The surface this nanobody covered in the models was a pair of helical stretches and the loops just beyond them, where alanines and other nonpolar residues sat among aspartates and arginines. The target was a dihydroxy-acid/6-phosphogluconate dehydratase C-terminal domain-containing protein from Asticcacaulis. All structures and binding outcomes here were computed, not measured.

Target sequence: MTQFTQIHCQTATTASAGFAILHGSLAPEGCVVKLDGFTVDVFDGPARVFGSTRDALDGIARGRIRACDIVIIRQDGSEITAAGLQSVADALEDADIERVTVLTDARTTGSESGAIIGQVAPGAQARGPIAYVNDDDIIHIDIAARRIDVFADIDLRRATKAQKPGKITFGAGALEKYARMVTSVTNDGLL

Starting nanobody: QVQLVESGGGLVQPGGSLRLSCAASGFDIYFSRMYWVRQAPGKGPEWLSHMSMNGKNKKYTDSVKGRFTISRDNAKNTLYLQMNSLKPDDTAVYYCVAKDYLSGGEEYWGQGTQVTVSS

The predicted pose of the binder on its target:
Amino acid sequence: MTQFTQIHCQTATTASAGFAILHGSLAPEGCVVKLDGFTVDVFDGPARVFGSTRDALDGIARGRIRACDIVIIRQDGSEITAAGLQSVADALEDADIERVTVLTDARTTGSESGAIIGQVAPGAQARGPIAYVNDDDIIHIDIAARRIDVFADIDLRRATKAQKPGKITFGAGALEKYARMVTSVTNDGLL
Amino acid sequence: QVQLVESGGGLVQPGGSLRLSCAASGFDIYFSRMYWVRQAPGKGPEWLSHMSMNGKNKKYTDSVKGRFTISRDNAKNTLYLQMNSLKPDDTAVYYCVAKDYLSGGEEYWGQGTQVTVSS
């Protein structure tokens, strides 16, 4: 039963100033919340997972991101910049997609505006829990209790994924190699 | 190089219609918030309309609401403004503007196209 998804996309309360550090199954070594970006202290949402800010922007344009979603942008080899994170937050606000949280393992500067949770540790490159979050996993955030949790068996996924790398099936092995190479090239637009 | 080029302006009688086009090059309007702005002689710029990146949030200033329609064709990388029931007060240079989220929120302006509404 996913009863946690039913209740926590809510009306605003007065925002607080400052920062908080949250811990939990999604961020065992912590993450950073800038409090003024959040008007609701406790909420749930389904994950929408992206490997770059470009992919997150594409997700906005394609209608993959809805109100109350938790947009996860994790460093799967791509650099995530503060300007890119800000652009995603701005595009969400501009599209009037309410109550979306942007959650990332990338460093934040503290100058970002919007509902951004940064520096989730351990990060995806360190095989932290964020690396194993899938679309539709429920993320629970309780800022008052300083908690951030994912309702998924991360340990099982880590064990399974290590034994069965690369599930992309294109019908032929050559297409799979090509898809991997194309994905790498599109993420290397710097240089 | 980034460029926005407006077209479709001209002279039209009151009550007439025009369709403005704004062709973008050097960036992809798919990732952009798009705007129309006009400037009448001797006046400051007036923000007329904008459309969110996903195309679902469209806003209009009161003076054009119901008469003007913003739209885009991402495949042609082109923004449009359909202008109906034109009035002499609509006489202005019309500018296309883009805020490109992929470039970190860079704002690009076209050179403008003249619209003149006159008997």

Numbering runs sequentially along each chain, without an antibody scheme. At the start, the binder's CDR1 lay against target Arg54, Leu57, Asp58 and Ala61, while its CDR2 and CDR3 joined CDR1's Arg33 around target Asp94. Each variant was built on the best design so far, the template, and compared with it. All substitutions were in the binder.

The p.Phe31Gln/p.Arg33Tyr variant was predicted to bind far worse. Phe31 had rested against target Arg54, Leu57 and Asp58, and Arg33 had formed a salt bridge with target Asp94. The variant could not be placed reliably, plausibly because it gave up both a nonpolar ring and a positive charge.

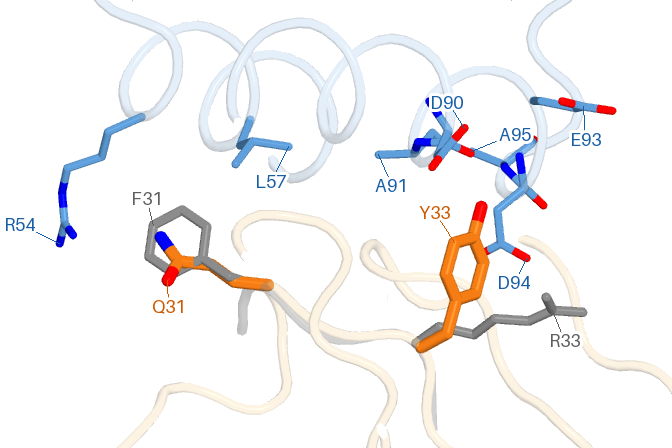
Overlay of p.Phe31Gln/p.Arg33Tyr on the template's pose near target Arg54, Leu57 and Asp94, with old side chains gray, new ones orange and target residues blue. Only one of the repeated predictions is pictured each time, with dashes for its possible hydrogen bonds; the text goes by what most predictions agree on, which may be fewer bonds.

The effect of p.Met53Ile/p.Gly104Asp on predicted binding was an improvement. Ile53 kept methionine's contacts with target Leu57, Ile60 and Ala61, a patch suited to a nonpolar side chain. Asp104 reached target Ala83, whereas glycine had only grazed target Ser87, and binder Asn57 picked up target Ala95. Either substitution could have been responsible, and both entered the template.

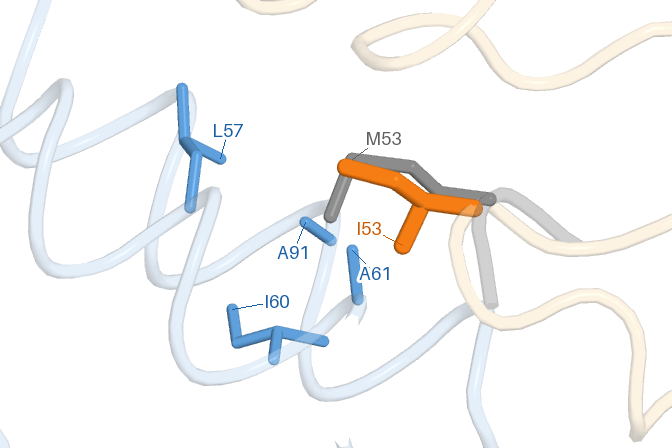
The p.Met53Ile substitution beside target Leu57, Ile60, Ala61 and Ala91.

Against the target, p.Ile53Leu/p.Lys59Asn performed on par with the template in the prediction. Leu53 traded target Leu57 for Ala91 and made a backbone hydrogen bond to target Asp94, while binder Ser52 and Asn57 lost target Ala95. Position 59 had no lasting contact either way. Gains and losses apparently balanced, and the template stayed.

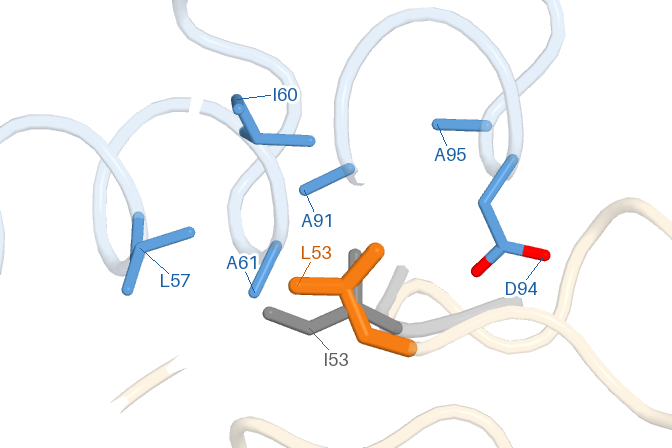
The p.Ile53Leu substitution among target Leu57, Ile60, Ala61, Ala91 and Asp94.

Here's what p.Arg33Pro/p.His50Gln/p.Tyr101Trp did: it sharply lowered predicted affinity. Trp101 kept tyrosine's neighbors, target Leu57, Ser87, Asp90 and Ala91, and position 50 remained marginal. Pro33, however, could not form the salt bridge to target Asp94, and binder Lys99 lost its own to target Asp90. The missing charge pairs were the likeliest cause.

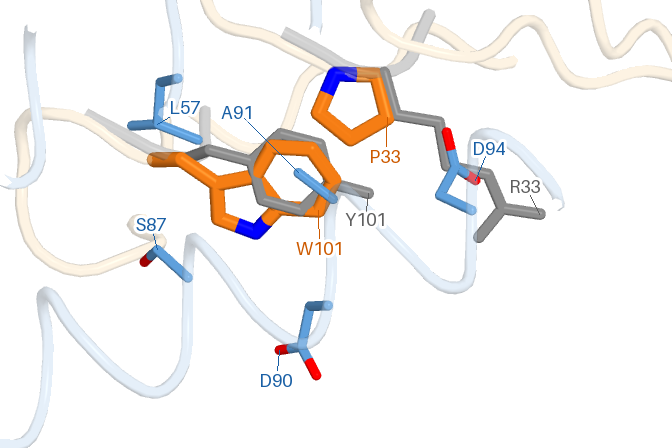
The p.Arg33Pro and p.Tyr101Trp substitutions near target Leu57, Ser87, Asp90 and Asp94.

With p.Ile53Tyr/p.Leu102Val, the deal was much weaker predicted binding. No dependable binding orientation emerged. Tyrosine may have been too bulky for isoleucine's place against target Leu57, Ile60 and Ala61, and valine may have been too short to reach target Arg54 as leucine had.

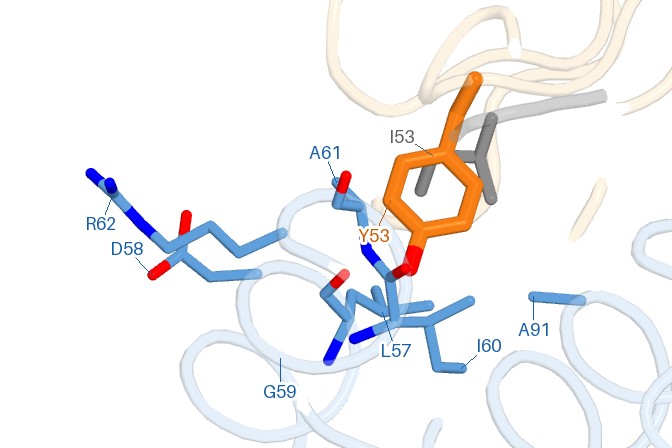
Overlay of p.Ile53Tyr on the template's pose near target Leu57, Ile60 and Ala61.

Under p.Arg33Glu/p.Ile53Thr, computed engagement fell steeply. The model offered no trustworthy complex, but the old contacts suggested reasons. Glutamate would put a negative charge beside target Asp94, where arginine had been attracted, and threonine would bring a hydroxyl to the nonpolar patch around target Ile60.

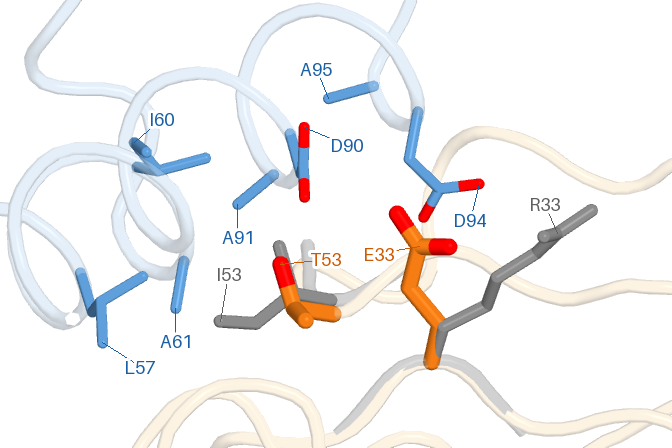
Overlay of p.Arg33Glu/p.Ile53Thr on the template's pose near target Leu57, Ile60 and Asp94.

The p.Tyr30His/p.Glu107Ile variant performed better than the template in the model. His30 kept tyrosine's hydrogen bond to target Asp58 and its contact with Ala61, and added target Arg62. Binder Ile53 exchanged target Leu57 and Ile60 for Ala91 and a backbone hydrogen bond to Asp94. Position 107 made no lasting contact, though removing a negative charge might have helped near an acidic surface. Both substitutions were carried forward.

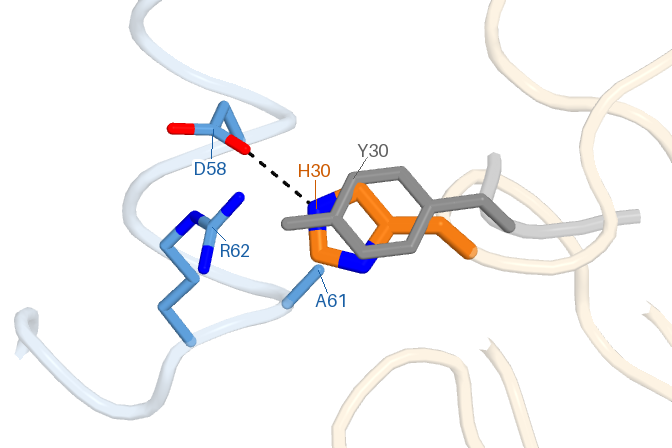
The p.Tyr30His substitution beside target Asp58, Ala61 and Arg62.

What p.Asn57Tyr/p.Leu102Phe did was cut predicted affinity heavily. Tyr57 lay against target Ala95 and Asp96 but gave up asparagine's hydrogen bond to the backbone of target Asp94. Phe102 still met target Arg54, but binder Phe31 no longer did, and Tyr101 lost its hydrogen bond to target Asp94. The larger rings seemed to disturb established contacts.

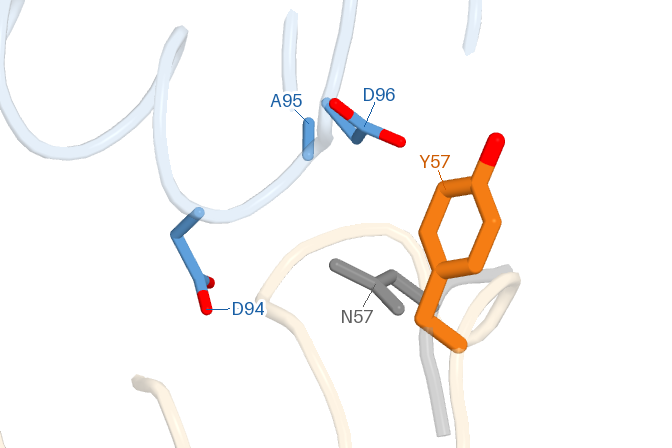
The p.Asn57Tyr substitution beside target Asp94, Ala95 and Asp96.

The p.Asn54Tyr/p.Lys99Arg variant was expected to bind far worse. Locally it looked attractive: Tyr54 hydrogen-bonded to the backbone of target Ile60 and Ala61, and Arg99 formed a salt bridge with target Asp90, which lysine had only skimmed. But the binder shifted, and His30 lost target Asp58, Ala61 and Arg62, which probably outweighed the gains.

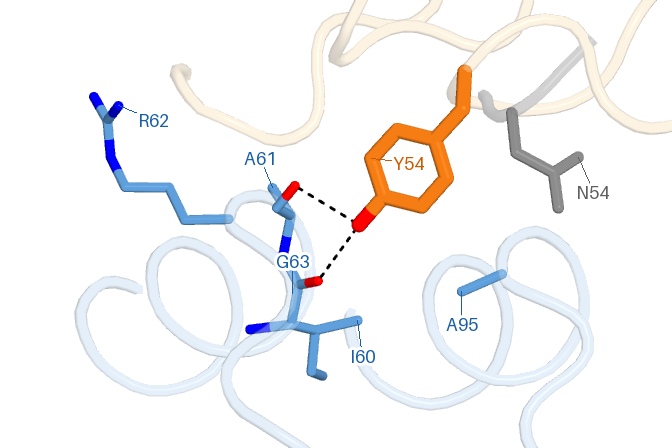
The p.Asn54Tyr substitution near target Ile60, Ala61 and Ala95, with the old binder laid onto the new pose.

The predicted effect of p.Lys99Tyr/p.Tyr101Gly was a large drop in binding, with no reliable placement. Tyr101 had spanned target Leu57, Ser87, Asp90, Ala91 and Asp94, hydrogen-bonding to the last. Glycine presumably left that space empty, while tyrosine at 99 removed a positive charge near the target's aspartates.

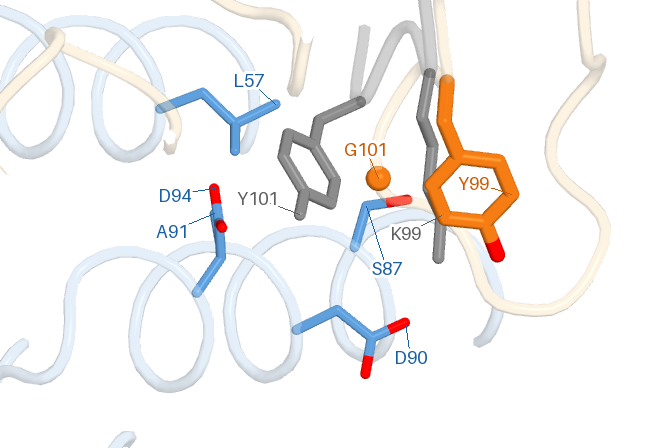
Overlay of p.Lys99Tyr/p.Tyr101Gly on the template's pose near target Ser87, Asp90 and Asp94.

In the calculation, p.His30Met/p.Lys99Pro/p.Tyr101Arg performed far below the template. Its position on the target was uncertain. Methionine lacked histidine's ability to donate a hydrogen bond to target Asp58, proline could have distorted CDR3, and arginine was probably a poor substitute for the ring against target Leu57 and Ala91.

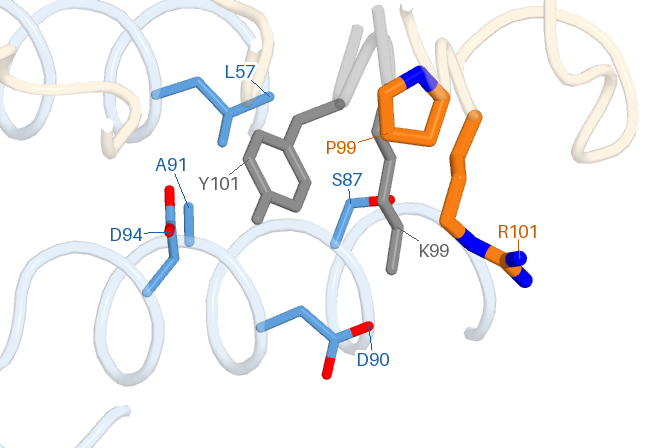
Overlay of p.Lys99Pro/p.Tyr101Arg on the template's pose near target Leu57, Asp90 and Asp94.

As for p.Arg33Lys/p.Lys56Arg/p.Lys58Ile, it raised predicted affinity. Lys33 preserved the salt bridge to target Asp94, and binder Lys99 now formed one there too. Binder Ser52 and Asn57 regained target Ala95, although Ile53 lost target Ala91 and its backbone hydrogen bond. Arg56 only brushed target Gly63, and Ile58 made no lasting contact. Closer charge pairing around target Asp94 may have explained the gain, and this variant became the template.

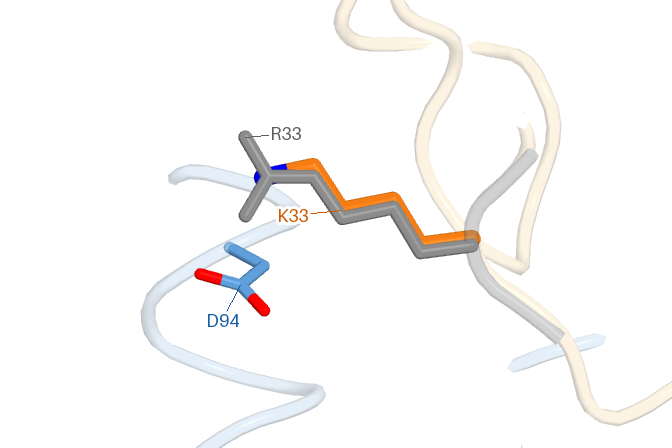
The p.Arg33Lys substitution beside target Asp94.

The p.Ile53Leu/p.Asn54Asp/p.Tyr101Arg variant was modeled as a far weaker binder. Leu53 and Asp54 both kept target Ala61. Arg101 formed salt bridges with target Asp90 and Asp94 but abandoned tyrosine's contacts with target Leu57 and Ala91. Binder Lys99 lost its salt bridge, and binder Arg56 came near the like-charged target Arg66. The new charge pairs apparently could not cover those costs.

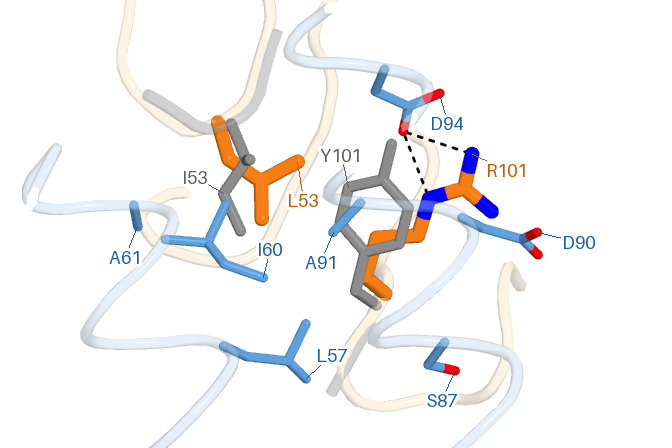
The p.Ile53Leu and p.Tyr101Arg substitutions near target Leu57, Ala61, Asp90 and Asp94.

With p.Phe31Asp/p.Tyr101Lys, predicted engagement was greatly reduced. No convincing complex was found. Both aromatic rings that had met target Leu57 were replaced by charges, which likely left it poorly covered, and Asp31 may also have been repelled by target Asp58.

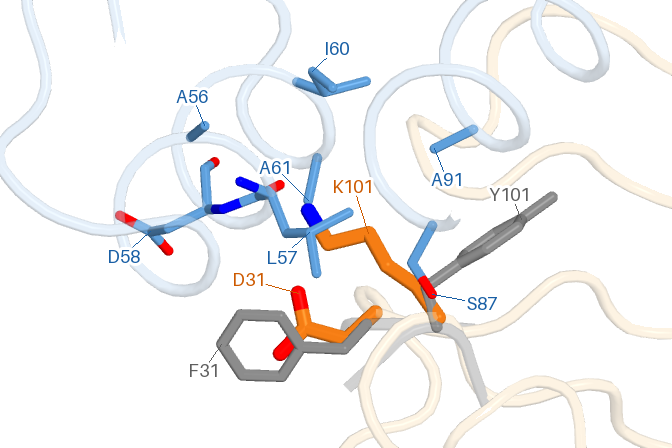
Overlay of p.Phe31Asp/p.Tyr101Lys on the template's pose near target Leu57, Asp58 and Ala91.

Against the target, p.Ser52Phe/p.Asp104Tyr was predicted to perform far worse. Phe52 extended serine's contact with target Ala95 to Ile60, Ala91 and Asp94, and Tyr104 added target Gly84 to Ala83. However, binder Lys33 lost its salt bridge to target Asp94, and binder Asn57's hydrogen bond moved from that residue's backbone to Ala95's. The added bulk may have crowded them out.

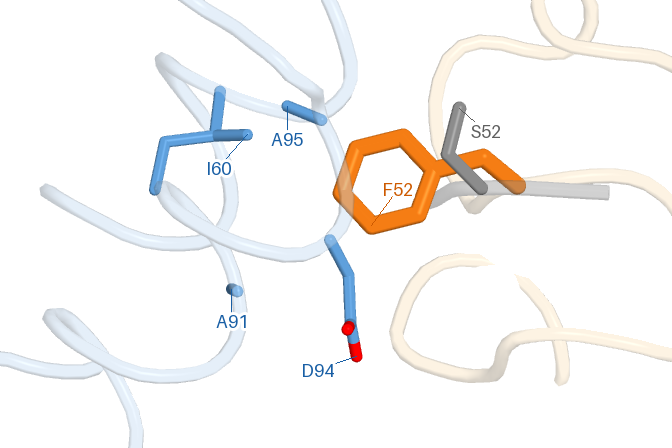
The p.Ser52Phe substitution among target Ile60, Ala91, Asp94 and Ala95.

Here's what p.His30Asn/p.Asp104Gly did: it lowered predicted affinity. Asn30 only grazed target Asp58 and Ala61, without histidine's hydrogen bond or its reach to target Arg62. Gly104 gave up target Ala83 for a faint contact with Ser87. Both edges of the interface seemed to loosen, and the template stayed.

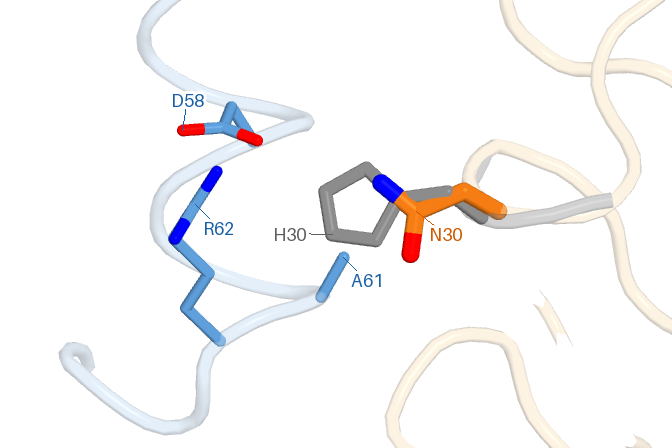
The p.His30Asn substitution beside target Asp58, Ala61 and Arg62.

The best design overall carried p.Tyr30His/p.Arg33Lys/p.Met53Ile/p.Lys56Arg/p.Lys58Ile/p.Gly104Asp/p.Glu107Ile. It was predicted to bind far better than the starting nanobody, with a confidently modeled interface.

Final sequence: QVQLVESGGGLVQPGGSLRLSCAASGFDIHFSKMYWVRQAPGKGPEWLSHMSINGRNIKYTDSVKGRFTISRDNAKNTLYLQMNSLKPDDTAVYYCVAKDYLSDGEIYWGQGTQVTVSS

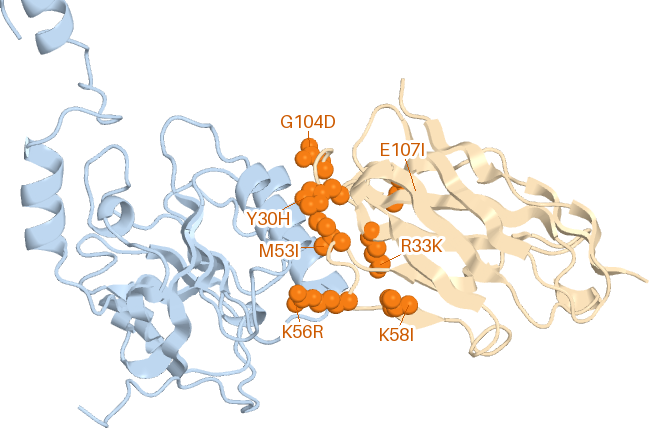
The whole final complex, with the target pale blue, the binder pale orange and side chains that differ from the start as orange spheres.

Since substitutions always came in groups, preferences at single positions remained inferences. The predictions favored a binder that surrounded target Asp94, with a positive side chain at 33, support from Lys99, and hydrogen bonds from Asn57 and Tyr101. They also favored aromatic rings at 31 and 101 over target Leu57, and a medium-sized aliphatic residue at 53 beside target Ala61. At the edges, they favored a hydrogen-bonding ring at 30 for target Asp58, leucine at 102 against target Arg54, and aspartate at 104 reaching target Ala83. They disfavored variants that removed or reversed the charge at 33, replaced Phe31 or Tyr101, or put bulky aromatics at binder positions 52, 53, 54 or 57, even when those added contacts.